# Shaping a minibinder for the Acinetobacter hemin receptor

The surface this binder covers on the Acinetobacter hemin receptor combines a strand open to backbone hydrogen bonds, a hydrophobic patch rich in tyrosine and isoleucine, and scattered glutamates. All structures and outcomes here are computed predictions, not measurements.

Target sequence: MAIELPPTLGPHEGRELELLLSGEKPIALFYEEVPDEFLSHLTSDNLKKIMKTFPTQHANKTITFCLIYKNAPKSHLNELLSILEQSLLQKGFQPTIERRIGQLLGYRKIDIEYYLNHIARRLQ

Starting binder sequence: GPSVRELRKRLRIALKRAGRYSSPYEIMEEVPQISDDEPDVPRDDEKVETLVEALVEKLEGGDQ

Backbone model:
Amino acid sequence: MAIELPPTLGPHEGRELELLLSGEKPIALFYEEVPDEFLSHLTSDNLKKIMKTFPTQHANKTITFCLIYKNAPKSHLNELLSILEQSLLQKGFQPTIERRIGQLLGYRKIDIEYYLNHIARRLQ
Amino acid sequence: GPSVRELRKRLRIALKRAGRYSSPYEIMEEVPQISDDEPDVPRDDEKVETLVEALVEKLEGGDQ
């Protein structure tokens, strides 16, 4: 039995396309723009995208989320959009929301908890 | 924990290093890796500043 890799920060950085295509990552999230490496897969409909723009707490400023996915359930996509909007409108760190975001994006539990603990230490 | 000024600086650096806008997990996971000694980046990209402000609001509970 292989030993589980230790928790790390940024475990999916630079690997999102690979992980989506393999099915290990159900949904990738980017702010504002679709990364260029995804364009051929979106044109071929091998991957799909949802772009949605939300207001921020500041007047006339918005943030656009880009979700890229292969076969993710619609319920998970809708849930993620809802909690991303909720996250933009709330002040303060909301570990329950952040944990669910990580789960929907396909991070391992050990990486999620490592991230959440790291952020909690920085806020104390 | 870092001051709000220091957090904003680190977030600008993280967003610039990503070379694209990554998920909150990737951006926030880079923040602890950024040295306090690194020079700040110019505040000349309004999209970056909007993201920095949104992420600061999540982390600091707003400007109380």

The binder has 64 residues and three helices. The loop before its second helix follows target Leu29 to Tyr31, the second helix lies against target Tyr107, Ile112 and Tyr115, and the third reaches target Gly92 and Phe93. Each design makes substitutions in the best binder so far, the template, and is compared with it.

## Design 1: glutamate 29 to aspartate, lysine 58 to glycine

What happens when an acid in the second helix shortens and a side chain in the third disappears?

Result: The design ranks worse, and the start remains the template. Binder Glu29 contacts target Leu9, Gly10 and Tyr115, while binder Lys58 hydrogen-bonds to target Ser87 and forms a salt bridge with Glu98. The variant cannot be placed reliably. Glycine cannot make that bridge, though either substitution may contribute.

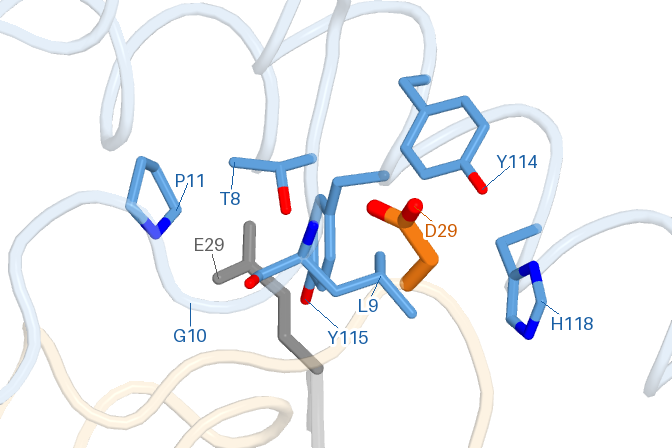
Glutamate 29 to aspartate, overlaid on the template's pose, with the old side chain gray, the new one orange and target residues, including Leu9, Gly10 and Tyr115, blue. The close-ups each come from a single predicted structure, whose polar contacts are dashed; some don't hold up in repeat predictions, and the text doesn't count them.

## Design 2: methionine 28 to phenylalanine, glutamate 53 to glutamine

How do a ring in the second helix and a neutral amide in the third fare?

Result: By the model, binding is less likely, so neither is kept. Binder Met28 rests against target Tyr115 and Ile119, whereas binder Glu53 only grazes target His58. The new pose is uncertain, but a rigid ring may fit less readily than flexible methionine.

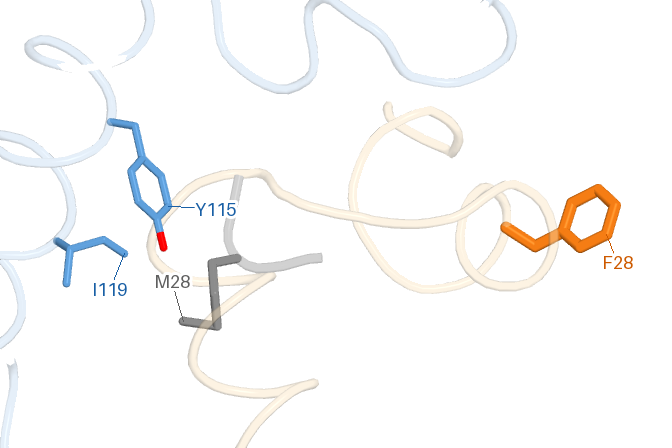
Methionine 28 to phenylalanine, overlaid on the template's pose beside target Tyr115 and Ile119.

## Design 3: proline 2 to tryptophan, leucine 59 to phenylalanine

What do aromatic rings near both ends of the binder do?

Result: This design ranks better and becomes the template. Binder Trp2 lies against target Arg122, as proline does. Binder Leu59 only brushes target Ile119 and Leu123, while phenylalanine settles onto Ile119. Fuller hydrophobic contact may help, but the substitutions are not tested separately.

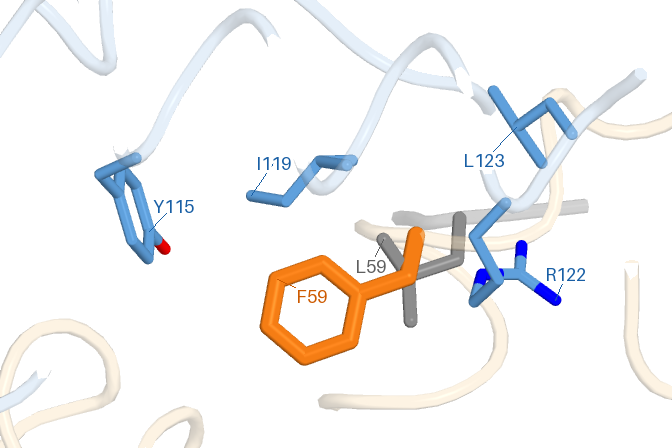
Leucine 59 to phenylalanine, with target Tyr115, Ile119, Arg122 and Leu123.

## Design 4: leucine 7 to tyrosine, lysine 47 to histidine

And if rings enter the first and third helices?

Result: The ranking is far worse, and the template stands. Binder Leu7 just reaches target Arg122, and binder Lys47 lies against target Glu32. No dependable pose emerges, and these modest contacts do not explain so large a drop.

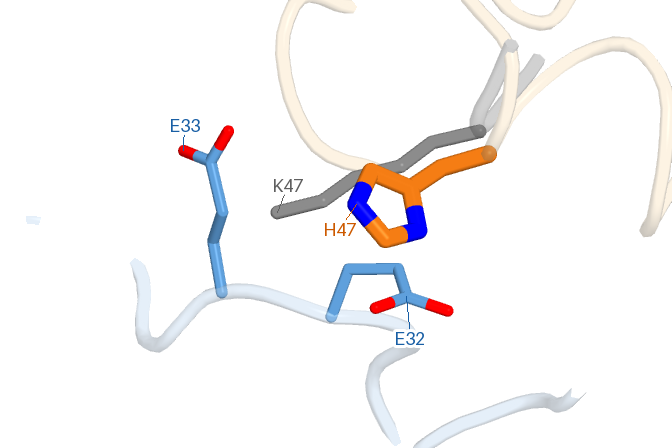
Lysine 47 to histidine, with target Glu32 and Glu33.

## Design 5: serine 23 to phenylalanine, glutamate 26 to histidine

What follows from placing two rings around the start of the second helix?

Result: The model finds this design far less likely to bind, and it is set aside. Binder Ser23 touches target Leu29, while binder Glu26 hydrogen-bonds to target Tyr107 and the backbone of His12 and Glu13. The variant's placement is unresolved. Histidine may fail to replace those bonds, and phenylalanine may crowd the strand.

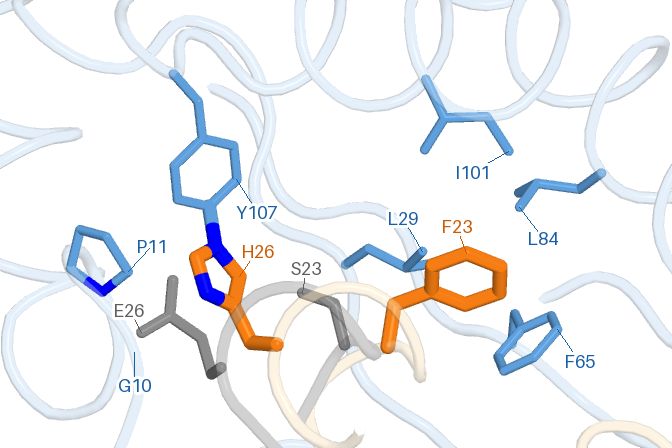
Serine 23 to phenylalanine and glutamate 26 to histidine, with target Gly10, Leu29, Ile101 and Tyr107.

## Design 6: tyrosine 25 to proline, lysine 58 to histidine

How does the binder respond to proline in its second helix and histidine in its third?

Result: It ranks far worse, leaving the template unchanged. Binder Tyr25 nestles among target Gly102, Tyr107, Ile112 and Tyr115 and hydrogen-bonds to the backbones of Gly10 and Glu98. Binder Lys58 pairs with target Glu98. Without a trustworthy pose, chemistry only suggests causes: proline has no hydroxyl or backbone amide hydrogen, and mostly neutral histidine makes salt bridges poorly.

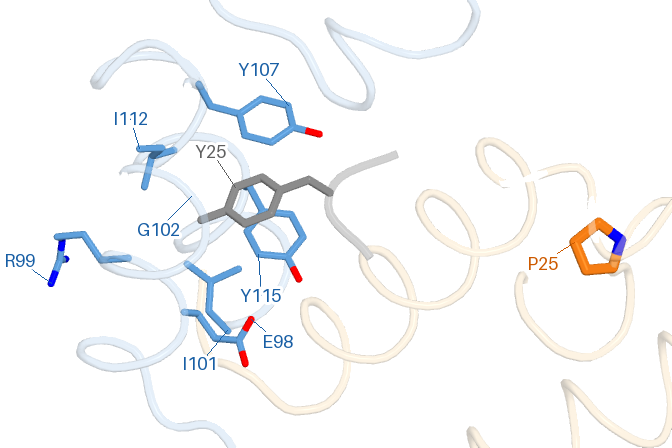
Tyrosine 25 to proline, overlaid on the template's pose among target Glu98, Tyr107, Ile112 and Tyr115.

## Design 7: lysine 58 to arginine, glutamate 60 to lysine

What if the end of the third helix becomes more positive?

Result: Binding is more likely, by the model, and both substitutions carry forward. Binder Arg58 keeps the bridge to target Glu98 and the backbone bond to Phe93, adding contacts with Tyr31, Ser87 and Gln90. Binder position 60 trades a salt bridge with target Arg122 for packing and a hydrogen bond at Leu123. Binder Trp2 and Phe59 also gain backbone bonds, so the benefit may be distributed.

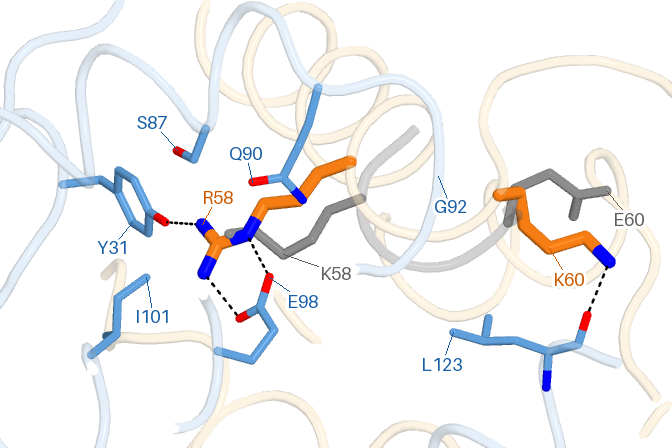
Lysine 58 to arginine and glutamate 60 to lysine, with target Tyr31, Ser87, Gln90, Glu98 and Leu123.

## Design 8: tyrosine 25 to glutamate, phenylalanine 59 to tyrosine

Where does added polarity in the second and third helices lead?

Result: The design ranks far worse and is dropped. In the template, binder Tyr25 occupies the hydrophobic patch and binder Phe59 meets target Phe93 and Leu123. The model cannot position the variant with confidence. Burying a charge at 25 is plausibly costly, although the hydroxyl at 59 may also matter.

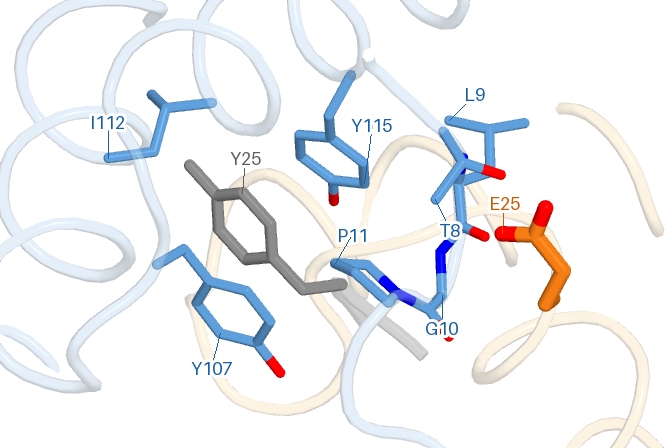
Tyrosine 25 to glutamate, overlaid on the template's pose near target Gly10, Tyr107, Ile112 and Tyr115.

## Design 9: tyrosine 25 to leucine, glutamate 57 to aspartate

What about a smaller hydrophobic residue at 25, with a shorter acid in the third helix?

Result: This pair ranks worse and is not adopted. Binder Leu25 still touches target Tyr107, Ile112 and Tyr115 but lacks tyrosine's bonds to Gly10 and Glu98, a possible cause. Binder Asp57 keeps hydrogen bonds to target His58 and Gly92 while losing the one to Gln57.

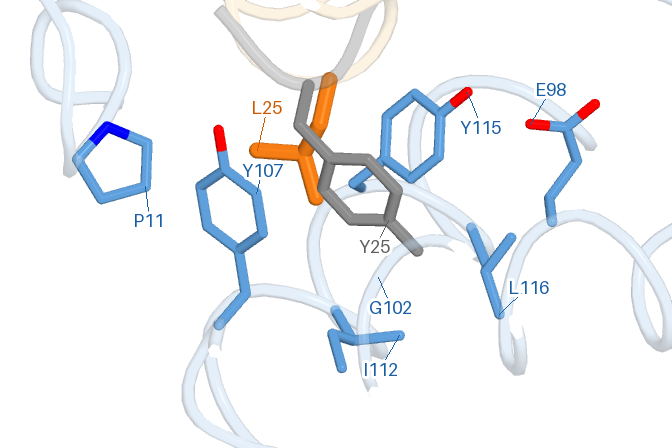
Tyrosine 25 to leucine, with target Pro11, Glu98, Tyr107, Ile112 and Tyr115.

## Design 10: leucine 51 to isoleucine, glutamate 57 to aspartate

How does the same aspartate fare with a partner in its own helix?

Result: The design ranks better and is the new template. Binder Ile51 meets target Tyr31, as leucine does. Binder Asp57 again bonds to target His58 and Gly92, and touches Gln57 without a hydrogen bond. Binder Glu53 gains contact with target His58, while binder Arg58 loses its bond to target Tyr31. These shifts do not clearly explain the gain, but the outcome points to Leu25 as the previous design's liability.

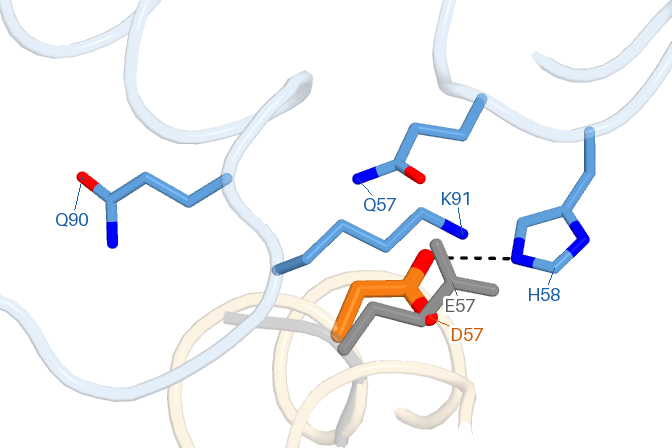
Glutamate 57 to aspartate, with target Gln57, His58, Gln90 and Lys91.

## Design 11: glutamine 33 to phenylalanine

What does exchanging an amide for a ring do late in the second helix?

Result: It makes binding less likely, by the model, so glutamine stays. Binder Gln33 hydrogen-bonds to the backbone of target Pro7 and touches Thr8, whereas phenylalanine leans on Leu9. Despite some new contacts elsewhere, binder Arg20 loses its salt bridges to target Glu16 and Glu37. The polar losses may outweigh the added packing.

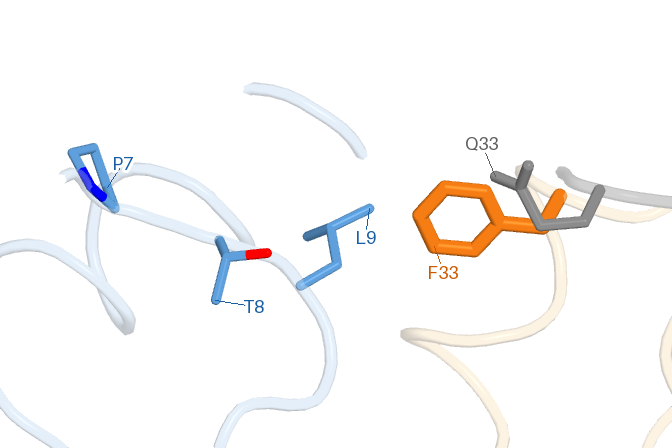
Glutamine 33 to phenylalanine, with target Pro7, Thr8 and Leu9.

## Design 12: lysine 60 to leucine

Does this charge at the end of the third helix matter?

Result: The ranking is about the same, and the template keeps lysine. Leucine preserves contact with target Leu123 but loses the hydrogen bond to its backbone, suggesting that both bond and charge are dispensable.

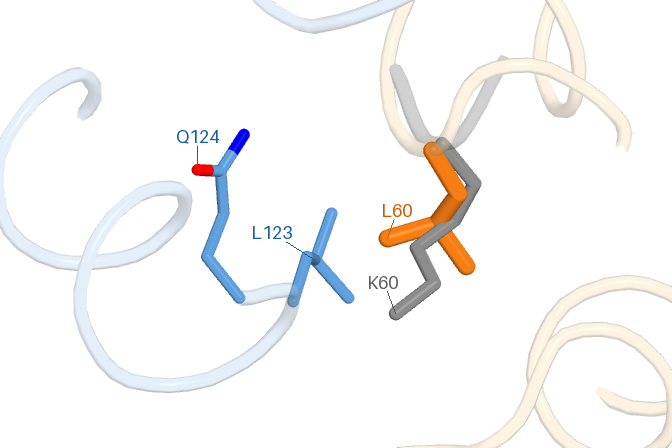
Lysine 60 to leucine, with target Leu123 and Gln124.

## Design 13: leucine 7 to isoleucine, tyrosine 25 to leucine

What happens when leucine at 25 accompanies different branching in the first helix?

Result: This design ranks far worse, and neither substitution is retained. Binder position 7 touches target Leu123 either way, but of tyrosine's partners, binder Leu25 keeps only target Tyr115. Binder Arg20 loses its salt bridges and binder Tyr21 its backbone bond to target Tyr31, suggesting wider loosening.

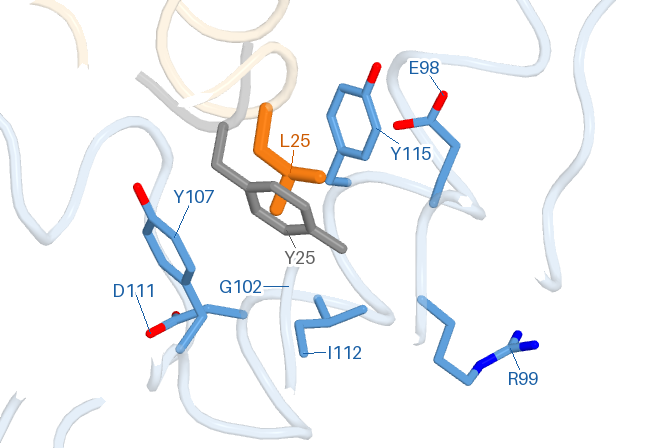
Tyrosine 25 to leucine, with target Glu98, Gly102, Tyr107, Ile112 and Tyr115.

## Design 14: methionine 28 to arginine, lysine 60 to phenylalanine

Suppose the second helix gains a positive charge and the third trades one for a ring: what then?

Result: By the model, the design is far less likely to bind, and the template holds. Binder Arg28 leaves methionine's partners, target Tyr115 and Ile119, for Leu9, Gly10 and Tyr114, and neighbouring contacts rearrange. Binder Phe60 still meets target Leu123. Since position 60 tolerates leucine, arginine is the likelier cause.

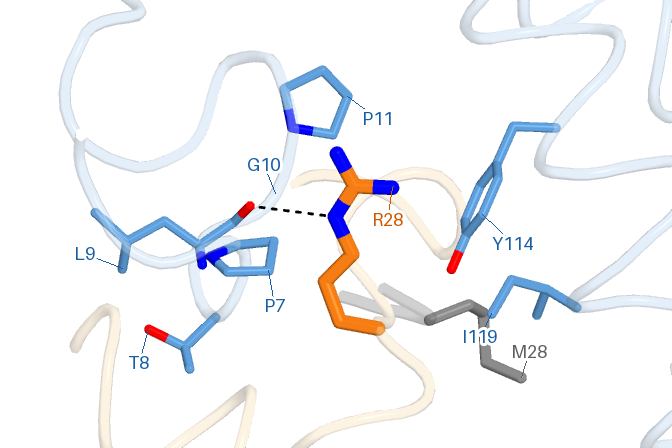
Methionine 28 to arginine, with the old binder overlaid on the new pose near target Leu9, Gly10, Tyr114 and Ile119.

## Design 15: tyrosine 21 to valine, serine 23 to tyrosine

What comes of moving a tyrosine along the binder's loop?

Result: The design ranks far worse, so the loop stays as it is. Binder Val21 still touches target Tyr31 but no longer Glu32, and binder Tyr23 spreads across target Leu29, Tyr31 and Ile101. The backbone hydrogen bonds to target Tyr31 and Leu29 vanish, however, and extra packing apparently cannot compensate.

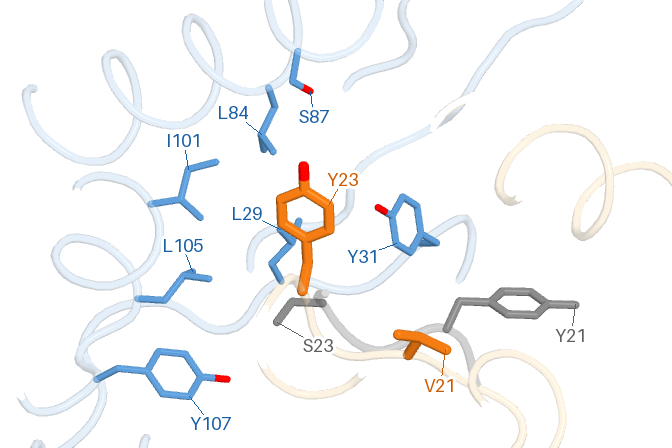
Tyrosine 21 to valine and serine 23 to tyrosine, with target Leu29, Tyr31 and Ile101.

## Design 16: proline 32 to serine

How does serine compare with proline inside the second helix?

Result: It ranks better and is carried forward. Binder Pro32 only skims target Arg122, and serine is similarly peripheral, near target Leu9 and His118. The contacts do not explain the gain. Restoring a backbone amide hydrogen may steady the helix.

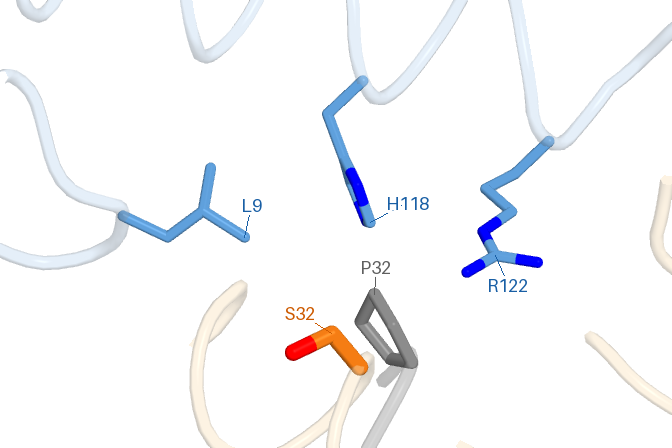
Proline 32 to serine, with target Leu9, His118 and Arg122.

## The best-ranked design

Design 16 leads the series and ranks far better than the start, with a confidently predicted interface. It carries Trp2, Ser32, Ile51, Asp57, Arg58, Phe59 and Lys60.

Final binder sequence: GWSVRELRKRLRIALKRAGRYSSPYEIMEEVSQISDDEPDVPRDDEKVETIVEALVDRFKGGDQ

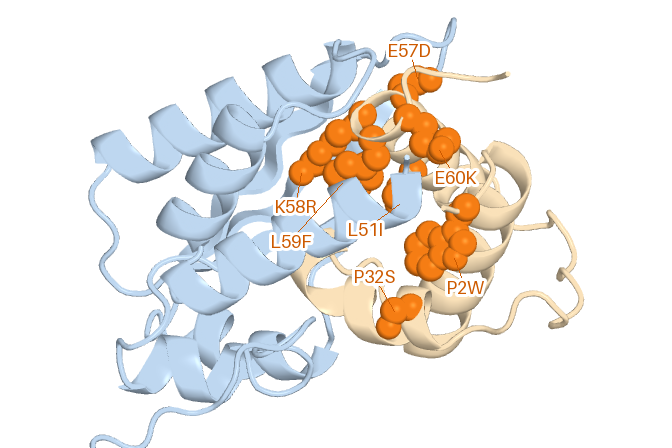
The whole final complex, with the target pale blue, the binder pale orange and side chains that differ from the start as orange spheres.

## What this target wants from a binder

At the centre, the predictions favor tyrosine at binder position 25, whose ring can cover target Tyr107, Ile112 and Tyr115 while it hydrogen-bonds to the Glu98 backbone. Beside it in the binder, they favor a hydrogen-bond acceptor such as Glu26 and a flexible hydrophobic residue such as Met28. In the binder's loop, they favor Arg20 facing target Glu16 and Glu37, Tyr21 paired with the backbone of target Tyr31, and a small residue at 23.

In the third helix, the favored combination is isoleucine at 51 against target Tyr31, aspartate at 57 beside target His58, arginine at 58 bridging to target Glu98, and phenylalanine at 59 against target Ile119 and Leu123. Binder position 60 accepts lysine or leucine, and position 32 prefers serine to proline.

Most substitutions come in pairs, so their individual roles remain inferences. With that caution, the predictions argue against replacing binder Tyr25, putting a ring or charge at 28, adding rings at 23 or 33, or removing the positive charge at 58.